# Side-chain swaps in a minibinder for a flavodoxin-like protein

The surface this binder covers is mostly loops, with an aromatic cluster, a methionine to lean on and several backbone groups available for hydrogen bonding. Nearby helices add threonines and positive charges. It belongs to a flavodoxin-like fold domain-containing protein from the Terrabacteria group. All structures and binding effects described here are computed, not measured.

Target sequence: MTTTVLVFHPDISTSRVNAALAKAAEATTGVEVRDLYKLYPDFTIDIGTEQKTLEAADRIVFQFPMYWYSTPPLLKKWQDDVLTYGWAYGSTGKALNGKELGIAVSPGSPGEKYQRDGSYHYTVTELLRPLQAVSNLIGTRYVTPFITAGSMSLGTDDLTAQAAAYQTWLTSELGTVGELE

Starting binder, 70 residues: GLSETGMTEEDREEFERLVEEYPQPYESMDALEQRAAEFIEENGLTDEQADALYRALAEMFEKRFPGYPF

A model of the two together, with the target as the first chain:
Amino acid sequence: MTTTVLVFHPDISTSRVNAALAKAAEATTGVEVRDLYKLYPDFTIDIGTEQKTLEAADRIVFQFPMYWYSTPPLLKKWQDDVLTYGWAYGSTGKALNGKELGIAVSPGSPGEKYQRDGSYHYTVTELLRPLQAVSNLIGTRYVTPFITAGSMSLGTDDLTAQAAAYQTWLTSELGTVGELE
Amino acid sequence: GLSETGMTEEDREEFERLVEEYPQPYESMDALEQRAAEFIEENGLTDEQADALYRALAEMFEKRFPGYPF
Repeated sequence: MTTTVLVFHPDISTSRVNAALAKAAEATTGVEVRDLYKLYPDFTIDIGTEQKTLEAADRIVFQFPMYWYSTPPLLKKWQDDVLTYGWAYGSTGKALNGKELGIAVSPGSPGEKYQRDGSYHYTVTELLRPLQAVSNLIGTRYVTPFITAGSMSLGTDDLTAQAAAYQTWLTSELGTVGELE
Repeated sequence: GLSETGMTEEDREEFERLVEEYPQPYESMDALEQRAAEFIEENGLTDEQADALYRALAEMFEKRFPGYPF
């Protein structure tokens, strides 16, 4: 199984949590890591290269910090450019069918804020629903997200444990998420 | 406290100025994390001191950008 991690952090070298997760991923056999903001700082995406990369992967992972309940803007641009009609979706668009899509998101705020009765009123799983909808349209299997909440204040031992858990999540068999969970 | 985070009063003021320097939350957060990593290495903070530092910085960030959903 080949796992390809697409990191969408504007400057991963400044990020404690995303850098630790990417480093753990790089150290994992069968995992390739690509830093999308470093590859495309001007938001001009090489669609052919991205599509070839996805075709070679069994599990595709979007790794990103949470911004405004959602993704950094390059991930949106990437979806708009790369997931073309007749390749990713449409009656002949089967290039990604049967592959897996995983989300590795790191909200900075404490996890208790991301509860239906918390100050943000939605769980992280609920806020990722648009990406689950994308996964359904392009024929990938949407695996259980890898969530690192409270990332701005995460303690050293917890970060070490999370990085080790990430290596397992990247390579092991995973379940899916129901659309109403 | 100073022994809890390893910060002097001047260090705390430096971090407070840094959180105020950028109008965009994600830029401020990146700057804080970068400076925190440097500070930890320069001052040889223990894991307990580093953990306390990151909690203090999260509080400064929340005070600067109250309610920012990240």

The binder's helix 2 meets target Thr14, Arg16 and Tyr67. Helix 3 runs along target Met152 to Thr156, and the C-terminal loop, or tail, lies against target Trp68, Gly108 and Ser109. Each mutant carries swaps in the binder and is compared with the template, the best design so far.

1. Is complex formation favoured or disfavoured by Glu62→Tyr/Tyr68→Ile? Result: predicted to be strongly disfavoured. On helix 3, Glu62 forms a salt bridge with target Lys113, which tyrosine trades for contacts with target Ser109 and Met152. In the tail, Ile68 keeps the old contacts, but binder Phe70 stops packing against target Gly108, Ser109 and Met152. Tyr62 may be crowding it out, though the two swaps cannot be separated. The starting design remains the template.

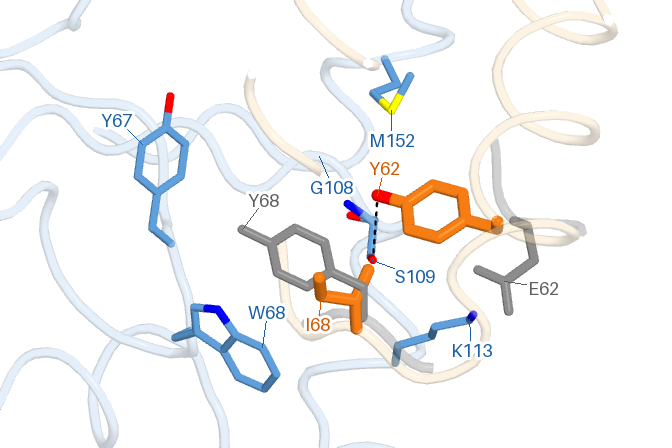
Glu62→Tyr/Tyr68→Ile near target Trp68, Ser109, Lys113 and Met152, with old side chains in gray, new ones in orange and target residues in blue. Here and below, any dashes link polar atoms that lie close in one sampled model; only those that persist from model to model count as bonds in the text.

2. Is Asp30→Tyr/Glu33→Ser expected to enhance or reduce affinity? Result: expected to do neither. On helix 2, Tyr30 retains the contact with target Thr14, reaches target His9 and hydrogen bonds to target Tyr67. Ser33 bonds to the target backbone at Thr14 instead of Arg16. Gains and losses may cancel, and neither swap is kept.

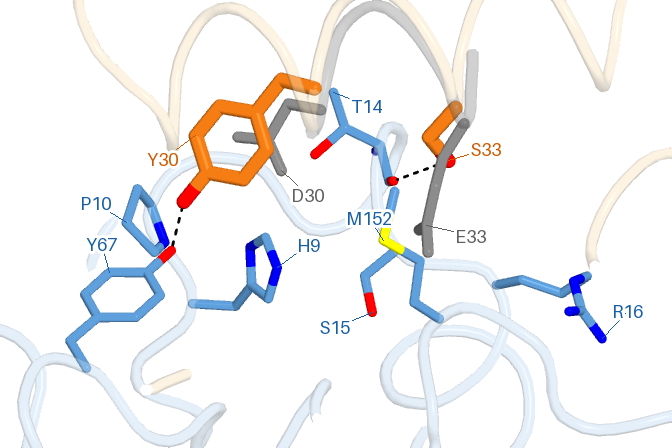
Asp30→Tyr/Glu33→Ser with target His9, Thr14, Arg16 and Tyr67.

3. After Gln34→Lys, how well does the binder bind? Result: about as well as before, by prediction. Glutamine and lysine both rest against target Thr14 from helix 2. Their shared run of methylene groups may be all this contact needs. The template keeps glutamine.

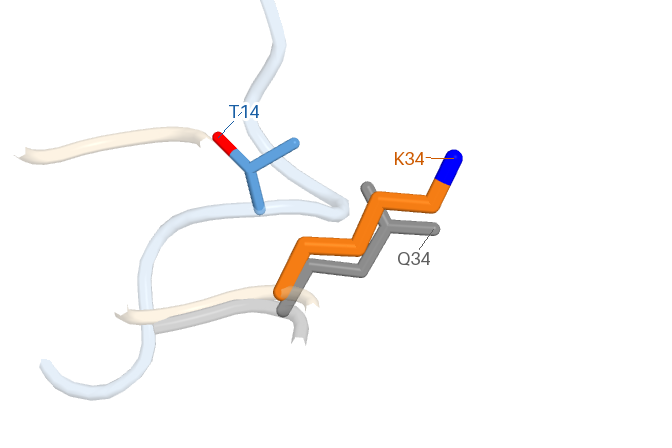
Gln34→Lys beside target Thr14.

4. Does Asp47→Ile/Asp51→Leu push affinity up or down? Result: predicted affinity goes far down. Both aspartates sit on helix 3. Asp47 touches target Thr156 near the like charge of target Asp157, while Asp51 lies against target Gly155 and hydrogen bonds to both the backbone and side chain of Thr156. The mutant cannot be placed reliably on the target. Leucine's inability to make those bonds is a plausible cause, but Ile47 may contribute.

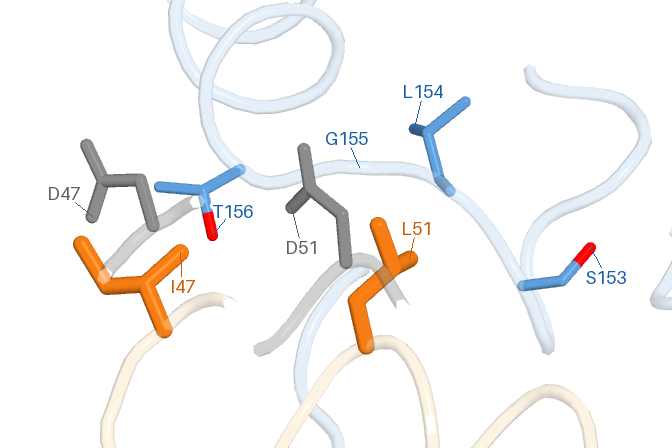
Asp47→Ile/Asp51→Leu along target Ser153 to Thr156.

5. What's the likely effect of Phe70→Arg? Result: a large predicted loss in binding. Phe70, the binder's last residue, nestles against target Gly108, Ser109 and Met152, while its backbone bonds to target Gly108, Ser109 and Tyr114. With arginine, no dependable bound arrangement emerges. A long, charged side chain probably fits poorly where a nonpolar ring sat.

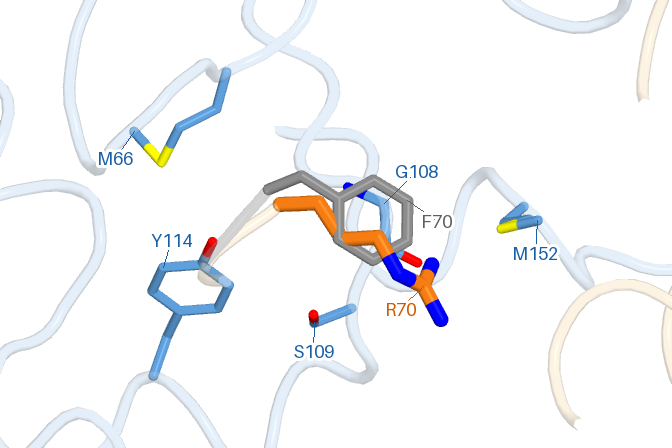
Phe70→Arg among target Gly108, Ser109, Tyr114 and Met152.

6. Does Glu33→Asp favour or disfavour the complex? Result: the modelled complex is disfavoured. Glu33 reaches from helix 2 to hydrogen bond with the backbone of target Arg16, whereas aspartate only grazes target Thr14, Ser15 and Arg16. The charge is unchanged, so the lost bond is the likely cost. Serine is shorter still, but in mutant 2 it finds a replacement backbone bond.

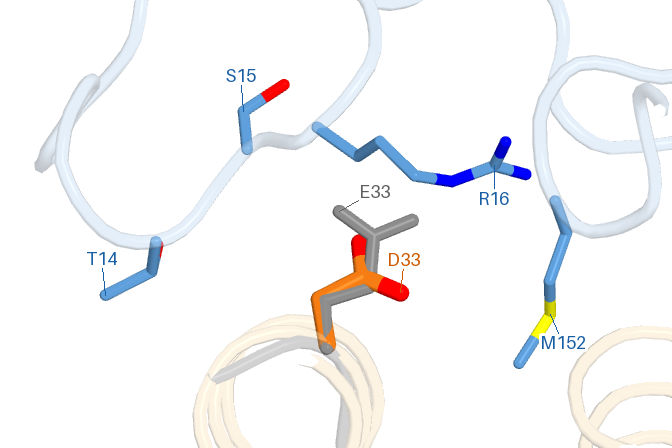
Glu33→Asp next to target Thr14, Ser15 and Arg16.

7. Should we expect Glu33→Asp/Tyr54→Leu to enhance or reduce affinity? Result: expected to reduce it greatly. In the template, Glu33 bonds to the backbone of target Arg16 and Tyr54, on helix 3, lies against the same residue. The mutant's position on the target is uncertain. It fares worse than Glu33→Asp alone, suggesting that Tyr54 matters too, perhaps because an aromatic ring offers arginine a broad face.

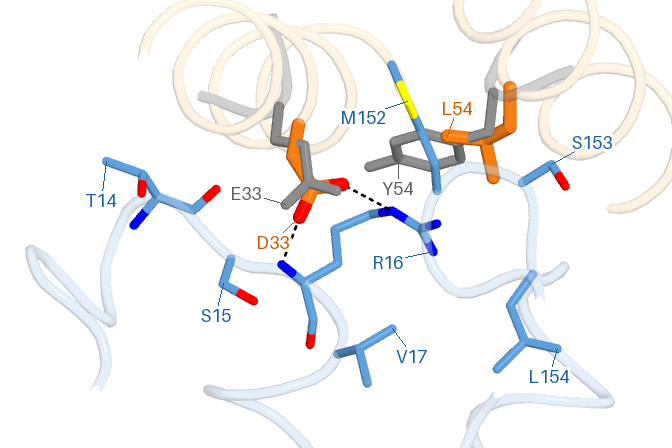
Glu33→Asp/Tyr54→Leu around target Arg16, Met152 and Ser153.

8. How well does the binder bind after Asp51→Thr/Phe70→Trp? Result: much less well, by prediction. No trustworthy placement is found, so the new contacts are unknown. Threonine may fail to reproduce Asp51's bonds to target Thr156, or tryptophan may be too bulky for the tail's place beside target Gly108 and Met152. Either or both could be responsible.

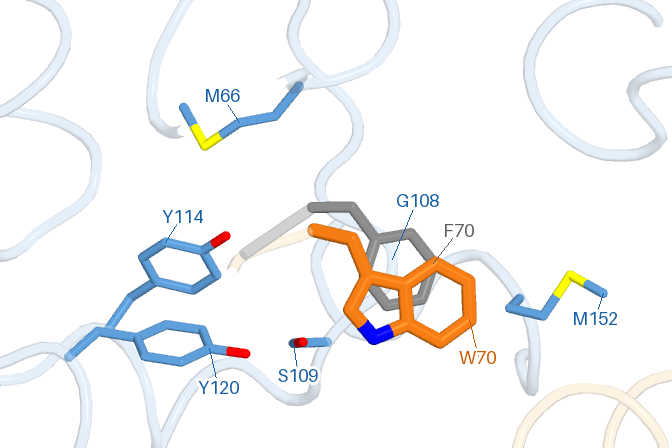
Phe70→Trp with target Gly108, Ser109, Tyr114 and Met152.

9. Would you say Asp30→Asn moves affinity up or down? Result: neither direction, the prediction suggests. Asp30 leans on target Thr14 from helix 2, while the neutral asparagine only brushes target His9 and Thr14. Neither the charge nor that contact seems to count for much, and the template is unchanged.

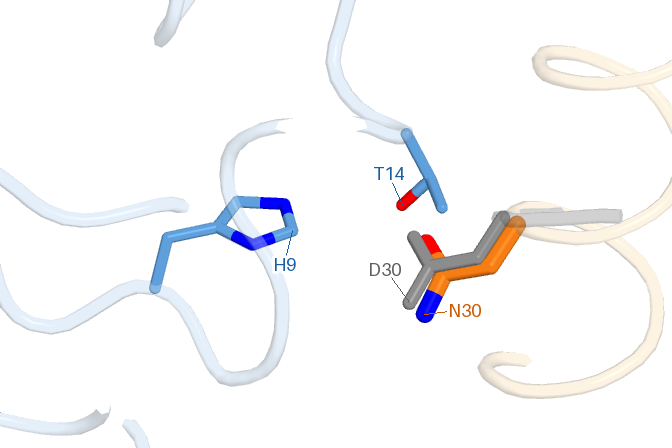
Asp30→Asn near target His9 and Thr14.

10. What is Tyr68→His likely to do? Result: a large loss in modelled binding. The tail's Tyr68 lies against target Trp68, and its backbone bonds to target Tyr120. The histidine mutant has no well-defined bound position. Histidine is also aromatic, but its more polar ring may be a poorer partner for the tryptophan.

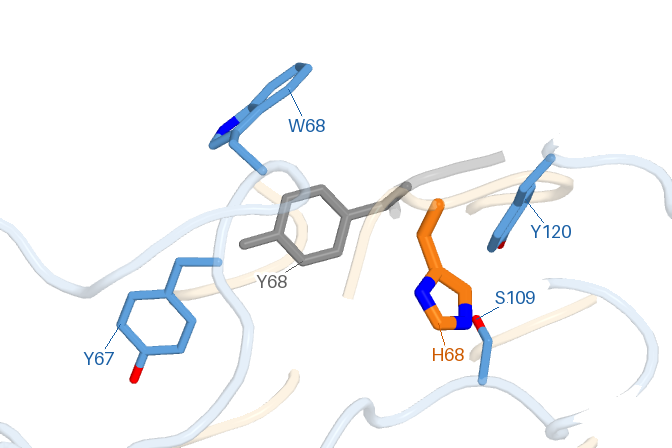
Tyr68→His beside target Tyr67, Trp68 and Tyr120.

11. Is the complex favoured or disfavoured by Asp51→Leu/Tyr68→Ser? Result: computed to be heavily disfavoured. Leucine cannot supply Asp51's hydrogen bonds to target Thr156, and serine offers little of the surface that Tyr68 lays against target Trp68. These are chemical inferences, since the mutant's placement is unreliable and neither swap is isolated.

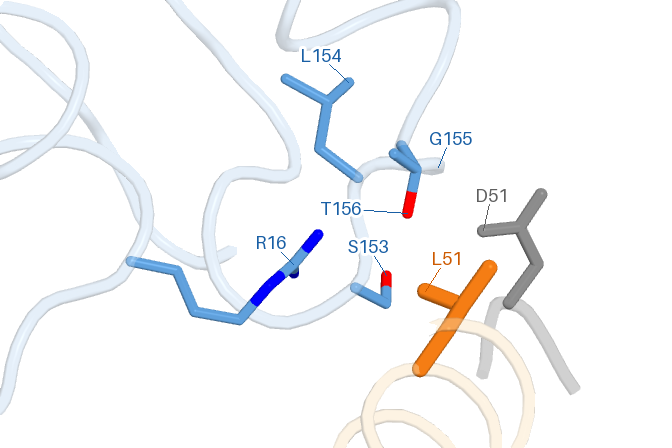
Asp51→Leu with target Arg16, Gly155 and Thr156.

12. Is Tyr68→Lys expected to be affinity-enhancing or affinity-reducing? Result: expected to be sharply reducing. Lys68 keeps the backbone bond to target Tyr120 but loses the packing with target Trp68, and binder Phe70 no longer packs against target Ser109. The backbone bond alone appears insufficient. As with histidine, the tail seems to miss a hydrophobic side chain here.

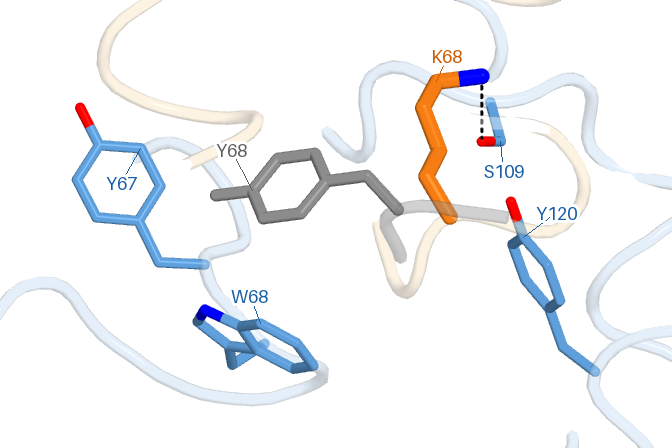
Tyr68→Lys near target Trp68, Ser109 and Tyr120.

13. With Asp47→Ser/Phe70→Leu, how well does the binder hold on? Result: far less well, by prediction. Ser47 gives up the contact with target Thr156 and only skims target Asp157. Leu70 preserves phenylalanine's contacts, yet binder Glu62 loses its salt bridge to target Lys113, and binder Pro69 its backbone bond to target Trp68. The cost may lie partly in these indirect losses, which cannot be assigned to either swap.

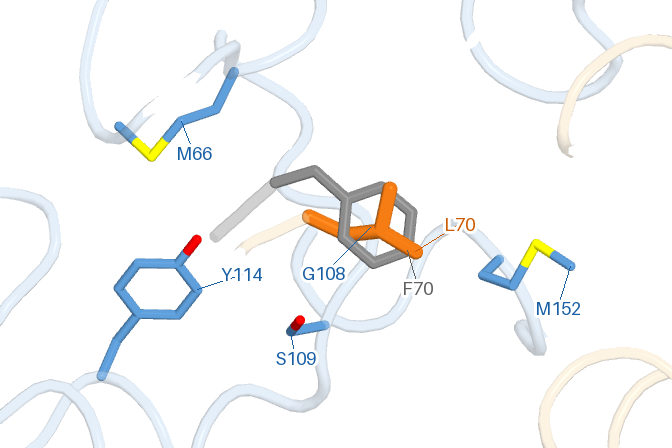
Phe70→Leu among target Gly108, Ser109, Tyr114 and Met152.

14. Which way does Asp47→Asn/Phe61→Leu push affinity? Result: predicted affinity goes up. On helix 3, Asn47 still touches target Thr156 but no longer holds a negative charge near target Asp157, and Leu61 takes over the contact with target Met152. The tail adjusts as well: Tyr68 gains a hydrogen bond to the backbone of target Trp68, while Pro69 exchanges its bond to that backbone for one to target Tyr114. Relief of repulsion is a reasonable explanation, though leucine may also fit better. This mutant becomes the template.

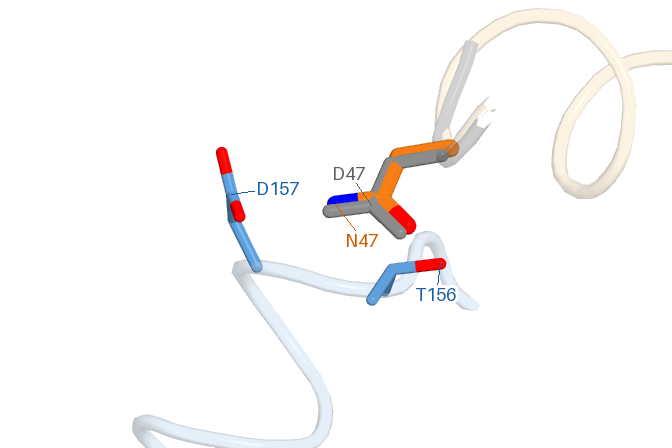
Asp47→Asn beside target Thr156 and Asp157.

15. What's the likely effect of Tyr68→Val? Result: no real change in predicted binding. Valine loses the hydrogen bond to target Trp68 but still packs against it, and its backbone bonds to target Tyr120. The tail's bonds to target Tyr114 disappear, while binder Tyr26 and Met29 gain contacts with target Trp68 and Gly108, respectively. A small hydrophobic residue seems adequate in this template, perhaps helped by those shifts. Tyr68 stays.

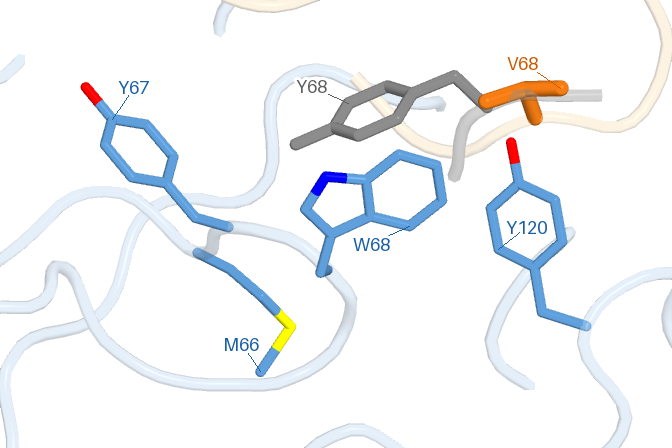
Tyr68→Val with target Met66, Tyr67, Trp68 and Tyr120.

16. Is complex formation favoured or disfavoured by Tyr26→His? Result: predicted to be favoured. On helix 2, the smaller, more polar histidine rests against target Tyr67, as tyrosine does, so the contacts do not explain the gain. His26 joins Asn47 and Leu61 in the template.

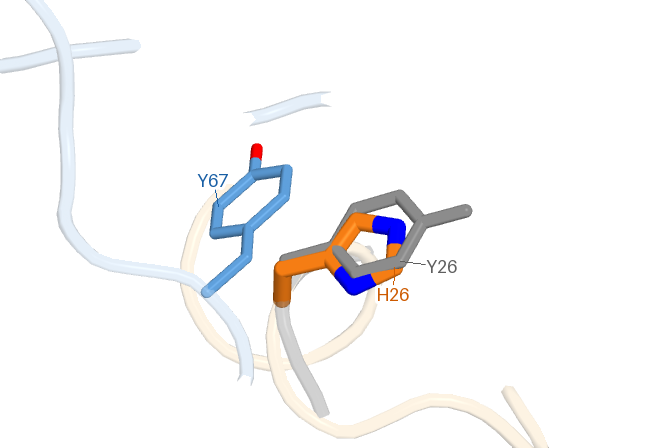
Tyr26→His next to target Tyr67.

17. Is Tyr54→Gln/Arg55→Thr expected to enhance or reduce affinity? Result: expected to reduce it steeply. On helix 3, Gln54 meets target Ser153 instead of Arg16, and Thr55 loses arginine's faint contact with Ser153. Binder Leu61 also parts from target Met152, and the tail loses hydrogen bonds to target Trp68 and Tyr114. Together with mutant 7, this points to the loss of Tyr54, although Thr55 could share the blame. Neither swap is kept.

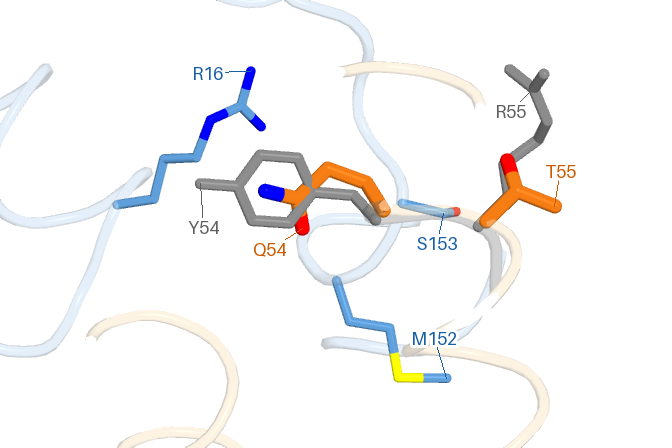
Tyr54→Gln/Arg55→Thr near target Arg16, Met152 and Ser153.

The best design overall is mutant 16, which carries Tyr26→His/Asp47→Asn/Phe61→Leu. Its interface is modelled with confidence, and it is predicted to bind far better than the starting design.

Final sequence: GLSETGMTEEDREEFERLVEEYPQPHESMDALEQRAAEFIEENGLTNEQADALYRALAEMLEKRFPGYPF

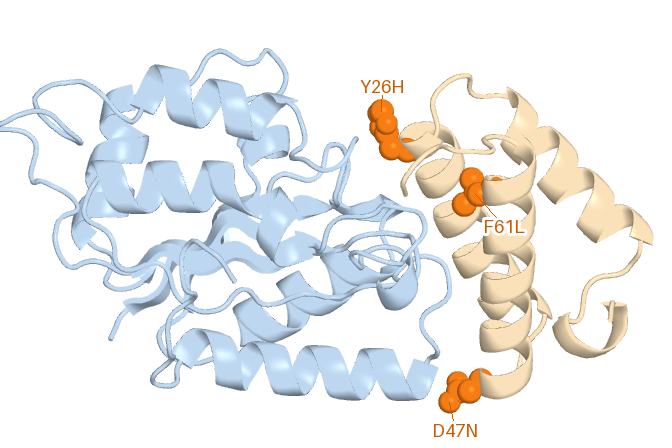
The whole final complex, with the target in pale blue, the binder in pale orange and the side chains that differ from the start as orange spheres.

So what does this target want from a binder? The predictions favour a tail that hydrogen bonds through its backbone and lays hydrophobic side chains against the target's loops. Binder Phe70 sits by target Gly108, Ser109 and Met152, and binder Pro69 meets target Trp68, Tyr69 and Tyr120. Binder position 68 needs to cover target Trp68, with tyrosine or, in the template where it is tried, valine. Histidine or lysine there, or arginine at position 70, is best avoided.

On the binder's helices, the predictions favour Glu33 for its reach to the backbone of target Arg16, Tyr54 against that arginine, Asp51 bonding to target Thr156 and Glu62 paired with target Lys113. Evidence for the last three comes only from double swaps. They also favour histidine at 26 beside target Tyr67 and, as a pair, neutral Asn47 near target Asp157 with Leu61 on target Met152. Binder positions 30 and 34 look tolerant, while shortening Glu33 to aspartate or trading the hydrogen bonds of Asp51 for a nonpolar side chain is expected to cost affinity.